Engineer: What is the starting design, and how does it sit on its target?

Analyst: It is a 76-residue, three-helix minibinder against translation initiation factor IF-3 from Mesomycoplasma, possibly just one domain of it. Every structure and binding outcome here is computed, not measured.

Target: MNPKSLFQKKPSQEHQINENISFPNIFLVGSDNEKIGKMPTKEAIQMAKSNGLDLVLISIKEVKTKDNQVQKVPIAKILDYGKFRYDIKKRKRKKKKSNLLPTIAKFVSALI

Starting design: DEEEELLELLAEAFSNMSPEQREQAKQQLAQMLSQEIEEEIQETGNDDDAEDLEMEFEEFMVIIDFILEQLDKEQQ

The binder's first two helices lay hydrophobic side chains along the target helix spanning L100 to L111. Its third helix crosses the target's strands at F27, V63, V73 and I75. Acidic binder residues pair with target K61, K64, K77, K90 and R91.

Engineer: How does binding shift, if at all, with L10Y+E56M+V62I?

Analyst: Predicted binding shifts downward, so we keep the starting design. Originally, binder L10 rests on target F107 and V108, binder E56 hydrogen-bonds to target S98, and binder V62 touches target F27 and I75. Methionine cannot readily replace that hydrogen bond, but the variant has no reliable modelled placement, so the cause stays open.

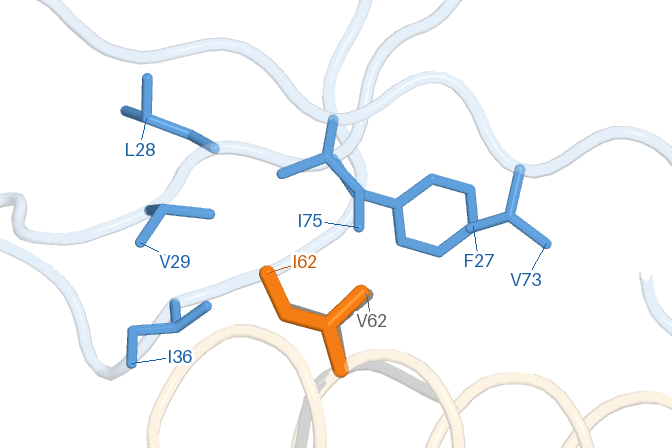
Binder V62I is shown near target F27, V29 and I75, with the old side chain gray, the new one orange and target residues blue. Dashes in these pictures mark polar contacts in a single prediction; the description keeps to bonds found in a majority of the models.

Engineer: Does L29F+D48Y damage the interface?

Analyst: No, predicted binding holds, and neither replacement is kept. Binder position 29 meets target F107 with either side chain. Binder Y48 gives up the aspartate's salt bridge to target K90 and only grazes target R91, suggesting that bridge is dispensable.

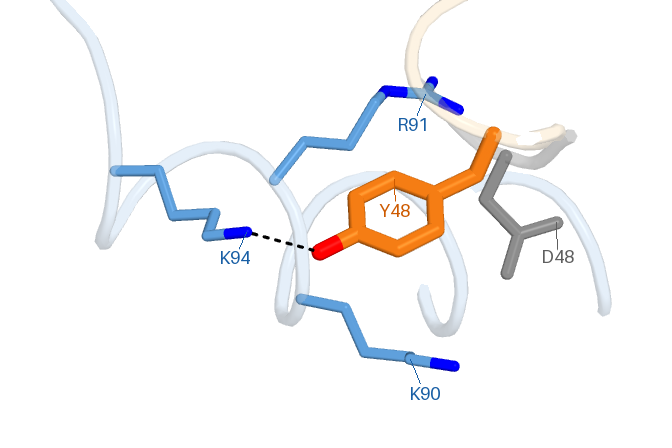
Binder D48Y is shown near target K90, R91 and K94.

Engineer: Would E2K+E40Q count as affinity-maturing?

Analyst: Yes, predicted affinity matures, making this the best design so far. Binder position 2 has no lasting target contact either way. Binder E40 hardly reaches target N99, whereas glutamine, whose amide can donate as well as accept, hydrogen-bonds to its backbone. Binder E56 also gains backbone bonds to target N99 and L100. Securing this stretch may help, though those E56 bonds appear in the previous candidate without benefit.

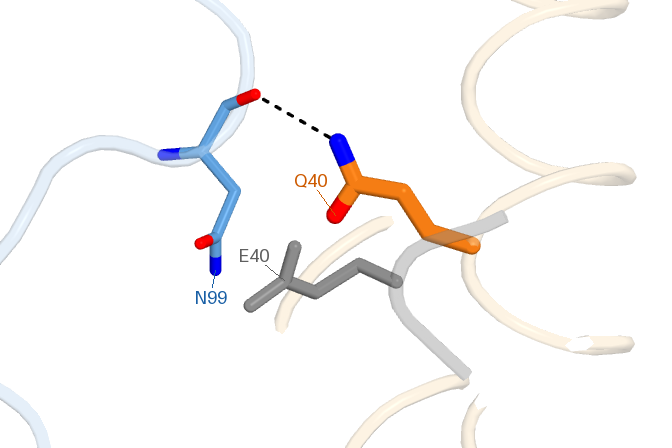
Binder E40Q is shown beside target N99.

Engineer: What would you anticipate from L29S+E51R?

Analyst: Essentially no change in predicted binding, so both are left behind. Binder S29 still touches target F107. At binder position 51, arginine removes a repulsion from target D87 but forfeits the salt bridge to target R91, and these effects may cancel.

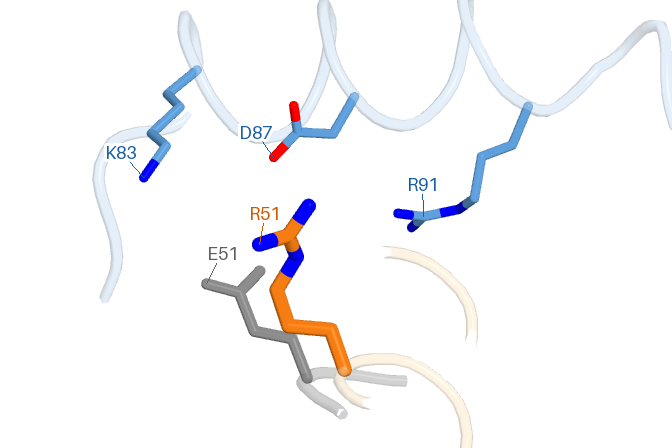
Binder E51R is shown near target K83, D87 and R91.

Engineer: Which way does binding shift with A11R+V62F+I63A?

Analyst: Sharply downward in the prediction, and the candidate is dropped. Beforehand, binder A11 has no stable contact, while binder V62 and I63 cover the target's strands, including F27, V63 and I75. The variant cannot be placed with confidence, so contacts don't reveal which replacement is responsible.

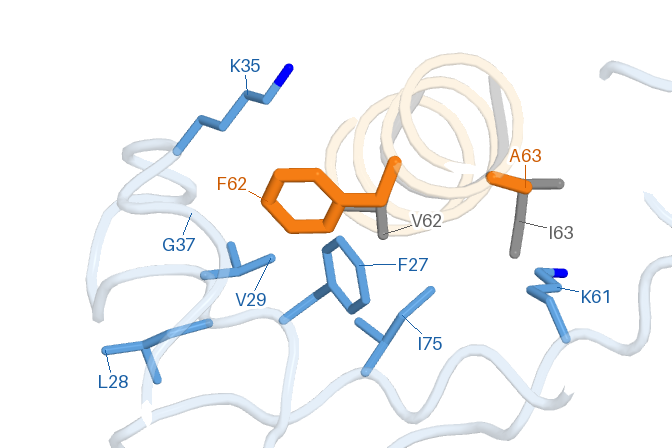
Binder V62F+I63A is shown near target F27, V29, K61 and I75.

Engineer: Is the interface damaged by M32V+L33K?

Analyst: Yes, predicted binding suffers, so neither stays. The shorter binder V32 keeps target T103 but loses F107. Binder K33 gives up leucine's contacts with target L100 and I104. It bonds to the backbone of target N99, while binder Q40 stops doing so. Thinner hydrophobic cover on the target helix probably explains the decline.

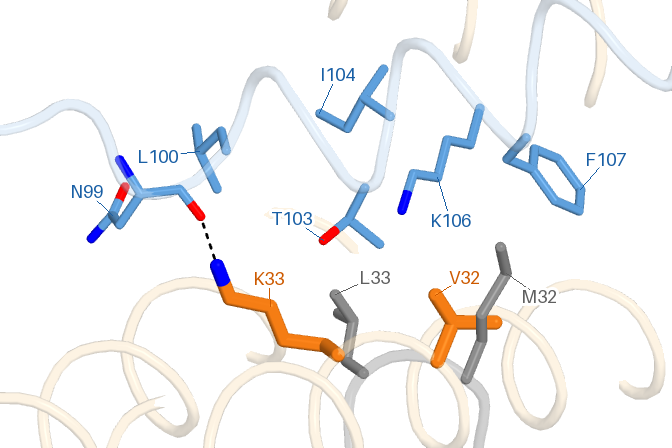
Binder M32V+L33K is shown near target N99, L100, T103 and F107.

Engineer: Does E4L+F66Y mature affinity?

Analyst: Yes, predicted affinity rises, and this becomes the best design so far. Binder L4, in the first helix, trades a salt bridge with target K64 for packing against target E62, V63 and K64. Binder Y66 retains the ring's contacts with target F27, Q71 and V73, but loses V63. Nonpolar contact along that strand may be worth more than an exposed charge pair, though neither replacement is tested alone.

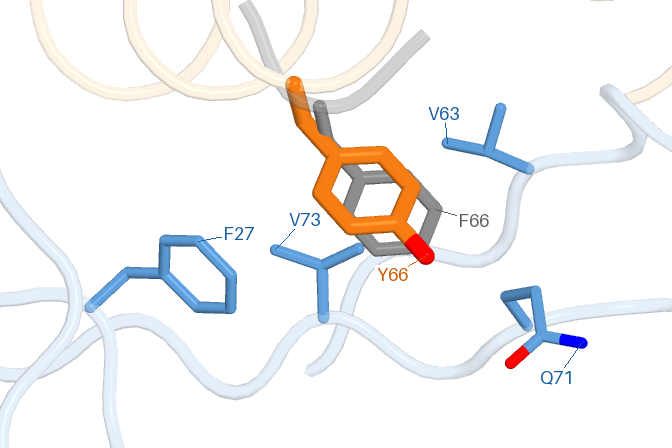
Binder F66Y is shown near target F27, V63, Q71 and V73.

Engineer: What outcome would you expect from E36T+E56T?

Analyst: A large decline in predicted binding, so both glutamates stay. Binder T36 still touches target L100 and now hydrogen-bonds to target T103. Binder T56, however, loses the glutamate's bonds to target S98 and the backbone of target N99 and L100. Threonine is probably too short to hold that network together.

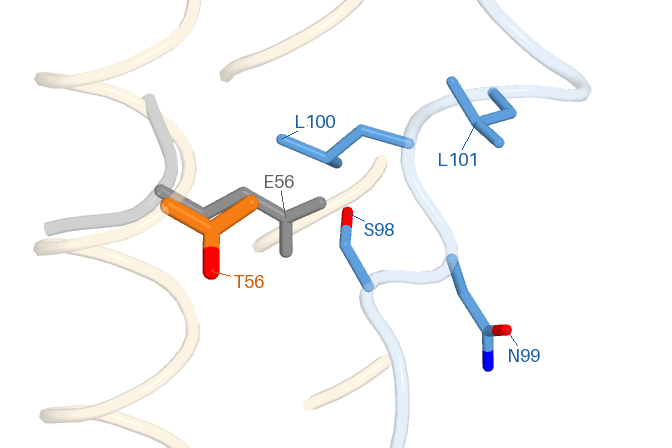
Binder E56T is shown near target S98, N99 and L100.

Engineer: Does binding shift with L10V+F57I+I67Q?

Analyst: Predicted binding shifts far downward, and none is kept. Binder V10 retains target F107 but no longer reaches V108, which binder L6 also loses. Binder position 57 still skims target L100, and binder position 67 still meets target V63. Looser packing by the first helix may contribute, but these modest differences don't fully explain the fall.

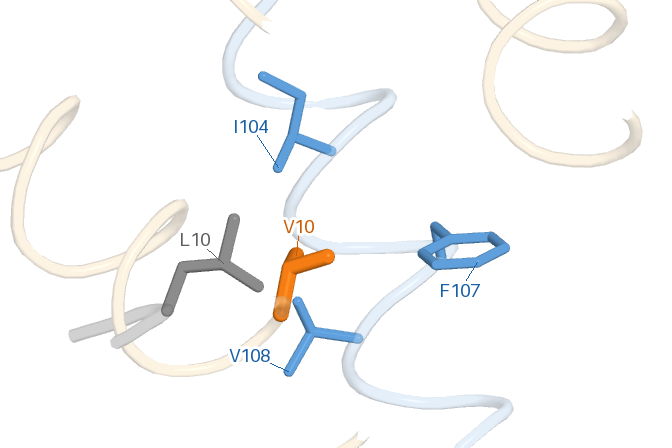
Binder L10V is shown near target I104, F107 and V108.

Engineer: Does F60Y+I63A harm the interface?

Analyst: No, predicted binding benefits, giving a new best design so far. Binder Y60 keeps the ring against target L100, L101 and I104, adds target K61, and hydrogen-bonds to target S98, as its hydroxyl allows. Binder A63 retains target K61 but relinquishes V63, V73 and I75. The tyrosine's gains plausibly outweigh that loss, or the alanine may let the helix settle differently.

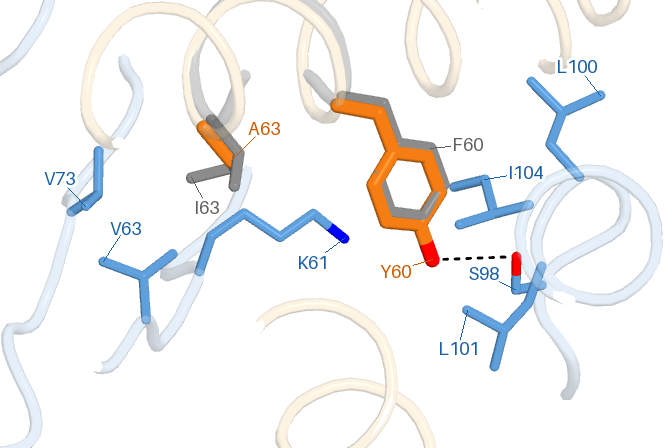
Binder F60Y+I63A is shown near target K61, V63, S98 and L100.

Engineer: Is Q28E+F57Y affinity-maturing?

Analyst: No, predicted affinity stays flat, and the pair is set aside. Before and after, binder position 28 only brushes target F107, and binder position 57 only brushes target L100. Both seem too peripheral for an added charge or hydroxyl to matter.

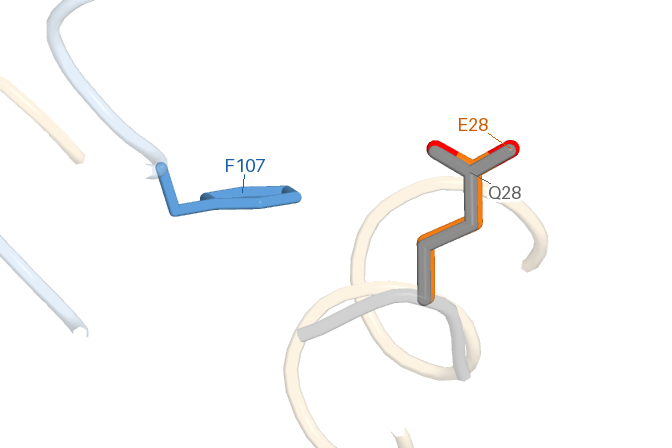
Binder Q28E is shown beside target F107.

Engineer: What would you anticipate from E54R+E58L+V62F?

Analyst: A predicted improvement, so this is now the best design so far. Binder R54 hydrogen-bonds to the backbone of target N33, where glutamate made no lasting contact. Binder L58 exchanges a salt bridge with target K77 for packing on target V29 and K35, and binder E51 takes over that bridge. Binder F62 keeps target F27, K35 and I75 while adding L28, V29 and G37. Broader coverage of the strands probably helps. V62F and I63A also appear in the earlier, much poorer candidate, so A11R or the different surrounding residues may explain that result.

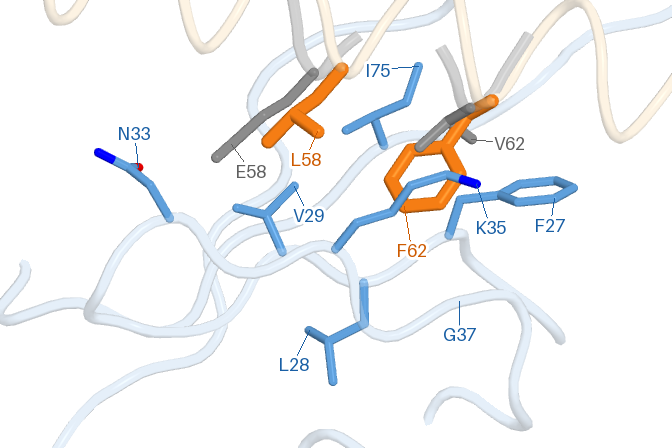
Binder E58L+V62F is shown near target F27, V29, K35 and I75.

Engineer: How does binding shift with S15A+Q28E+I37V?

Analyst: In the prediction it hardly shifts, so nothing carries forward. Binder position 15 stays clear of the target, and binder position 28 remains marginal at target F107. Binder V37 still meets target L100, so isoleucine's extra carbon seems unnecessary.

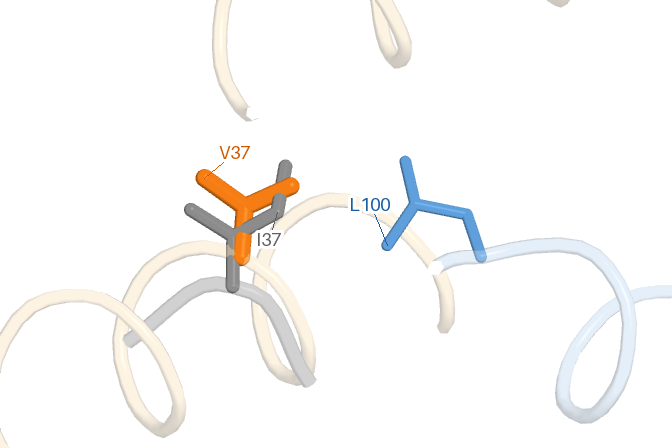
Binder I37V is shown beside target L100.

Engineer: Would L53I+E59D+Y66N damage the interface?

Analyst: Yes, predicted binding suffers badly, and all three are discarded. Binder I53 pulls back from target N99 and L100. Binder D59 keeps its hydrogen bond to target S59 but loses the salt bridge to target K61. Binder N66 still bonds to target Q71, yet loses the ring's contacts with target F27 and V63. Each gives up reach, so the losses may add together.

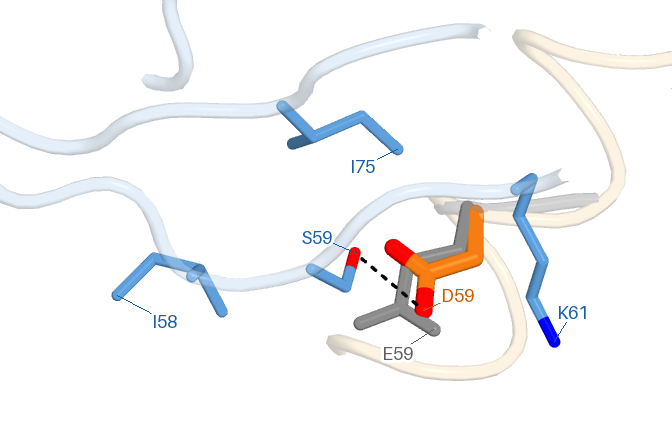
Binder E59D is shown near target S59, K61 and I75.

Engineer: Would Q28E+Q31A+F57Y mature affinity?

Analyst: No, predicted affinity stays level, and the best design so far stands. Binder E28 now leans on target F107, binder position 31 stays out of contact, and binder Y57 merely grazes target L100. Binder E56 switches a hydrogen bond from target S98 to N99, apparently at little cost.

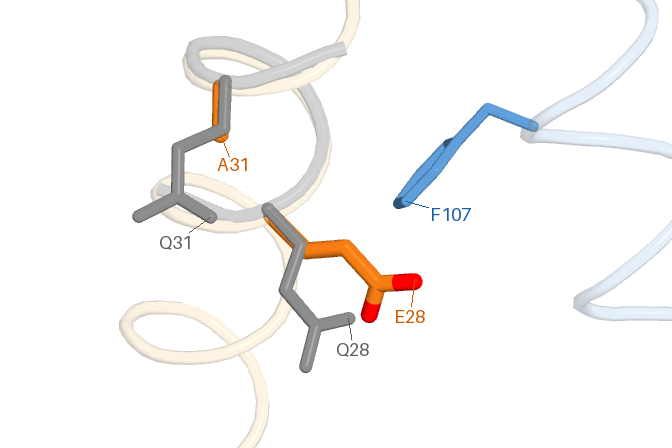
Binder Q28E+Q31A is shown near target F107.

Engineer: What would you expect from L9M+A30G?

Analyst: Essentially no predicted change, so neither is adopted. Methionine, also nonpolar, covers target V108 as binder L9 does. Binder position 30 makes no lasting target contact as alanine or glycine.

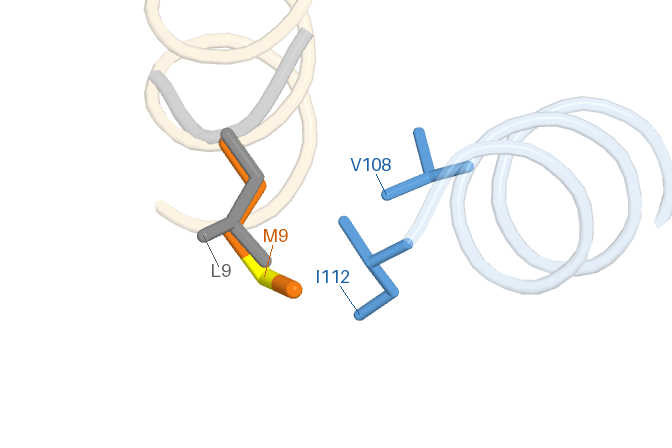
Binder L9M is shown near target V108 and I112.

Engineer: Does L6I+D49N shift binding?

Analyst: Predicted binding stays about where it is, and neither is retained. Binder I6 keeps the leucine's contacts with target L101 and A105 and adds I104, without evident benefit. Binder position 49 stays off the target, charged or neutral.

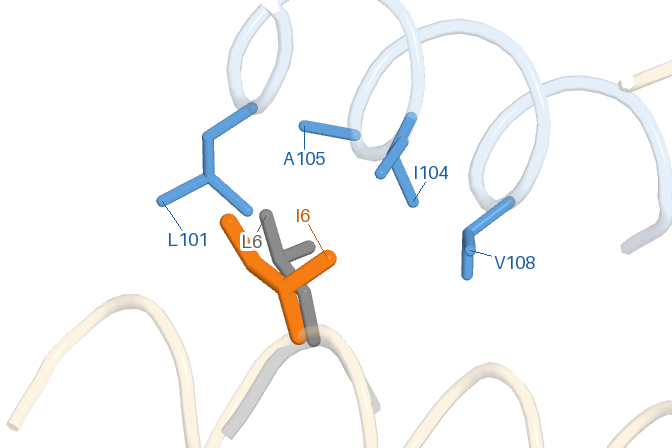
Binder L6I is shown near target L101, I104 and A105.

Engineer: Which design comes out best overall?

Analyst: The one carrying E2K+E4L+E40Q+E54R+E58L+F60Y+V62F+I63A+F66Y. It has a confidently modelled interface and is predicted to bind far better than the start.

Final design: DKELELLELLAEAFSNMSPEQREQAKQQLAQMLSQEIEEQIQETGNDDDAEDLRMEFLEYMFAIDYILEQLDKEQQ

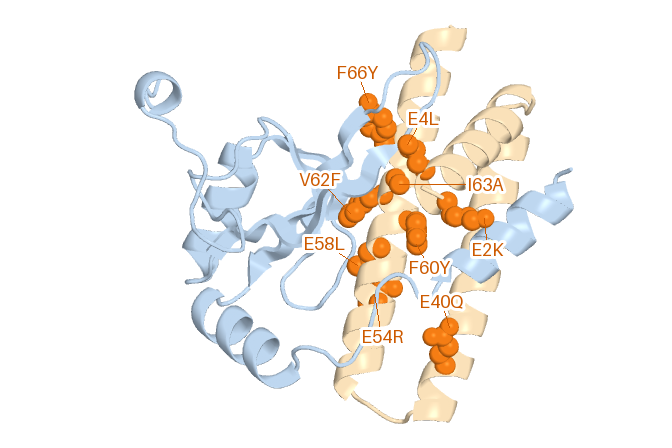
The final complex is shown with the target pale blue, the binder pale orange and side chains that differ from the start as orange spheres.

Engineer: What does this target want from a binder?

Analyst: The predictions favor hydrophobic cover on two surfaces, though grouped replacements make individual credit an inference. Along the target's L100 to L111 helix, they favor binder L10, M32 and L33, with tyrosine at binder position 60 combining packing and a hydrogen bond. On the target's strands, they favor leucine at binder positions 4 and 58 and aromatic rings at 62 and 66.

Polar contacts appear to need reach: binder E56 and Q40 at the target's S98 to L100 stretch, binder E59 at target K61, and binder R54 at target N33. Binder positions 6, 9, 28, 29, 37 and 48 tolerate the replacements tried. The predictions disfavor shortening the side chains at binder positions 10, 32, 56, 59 and 66, or putting a charge at 33, where leucine covers the target helix.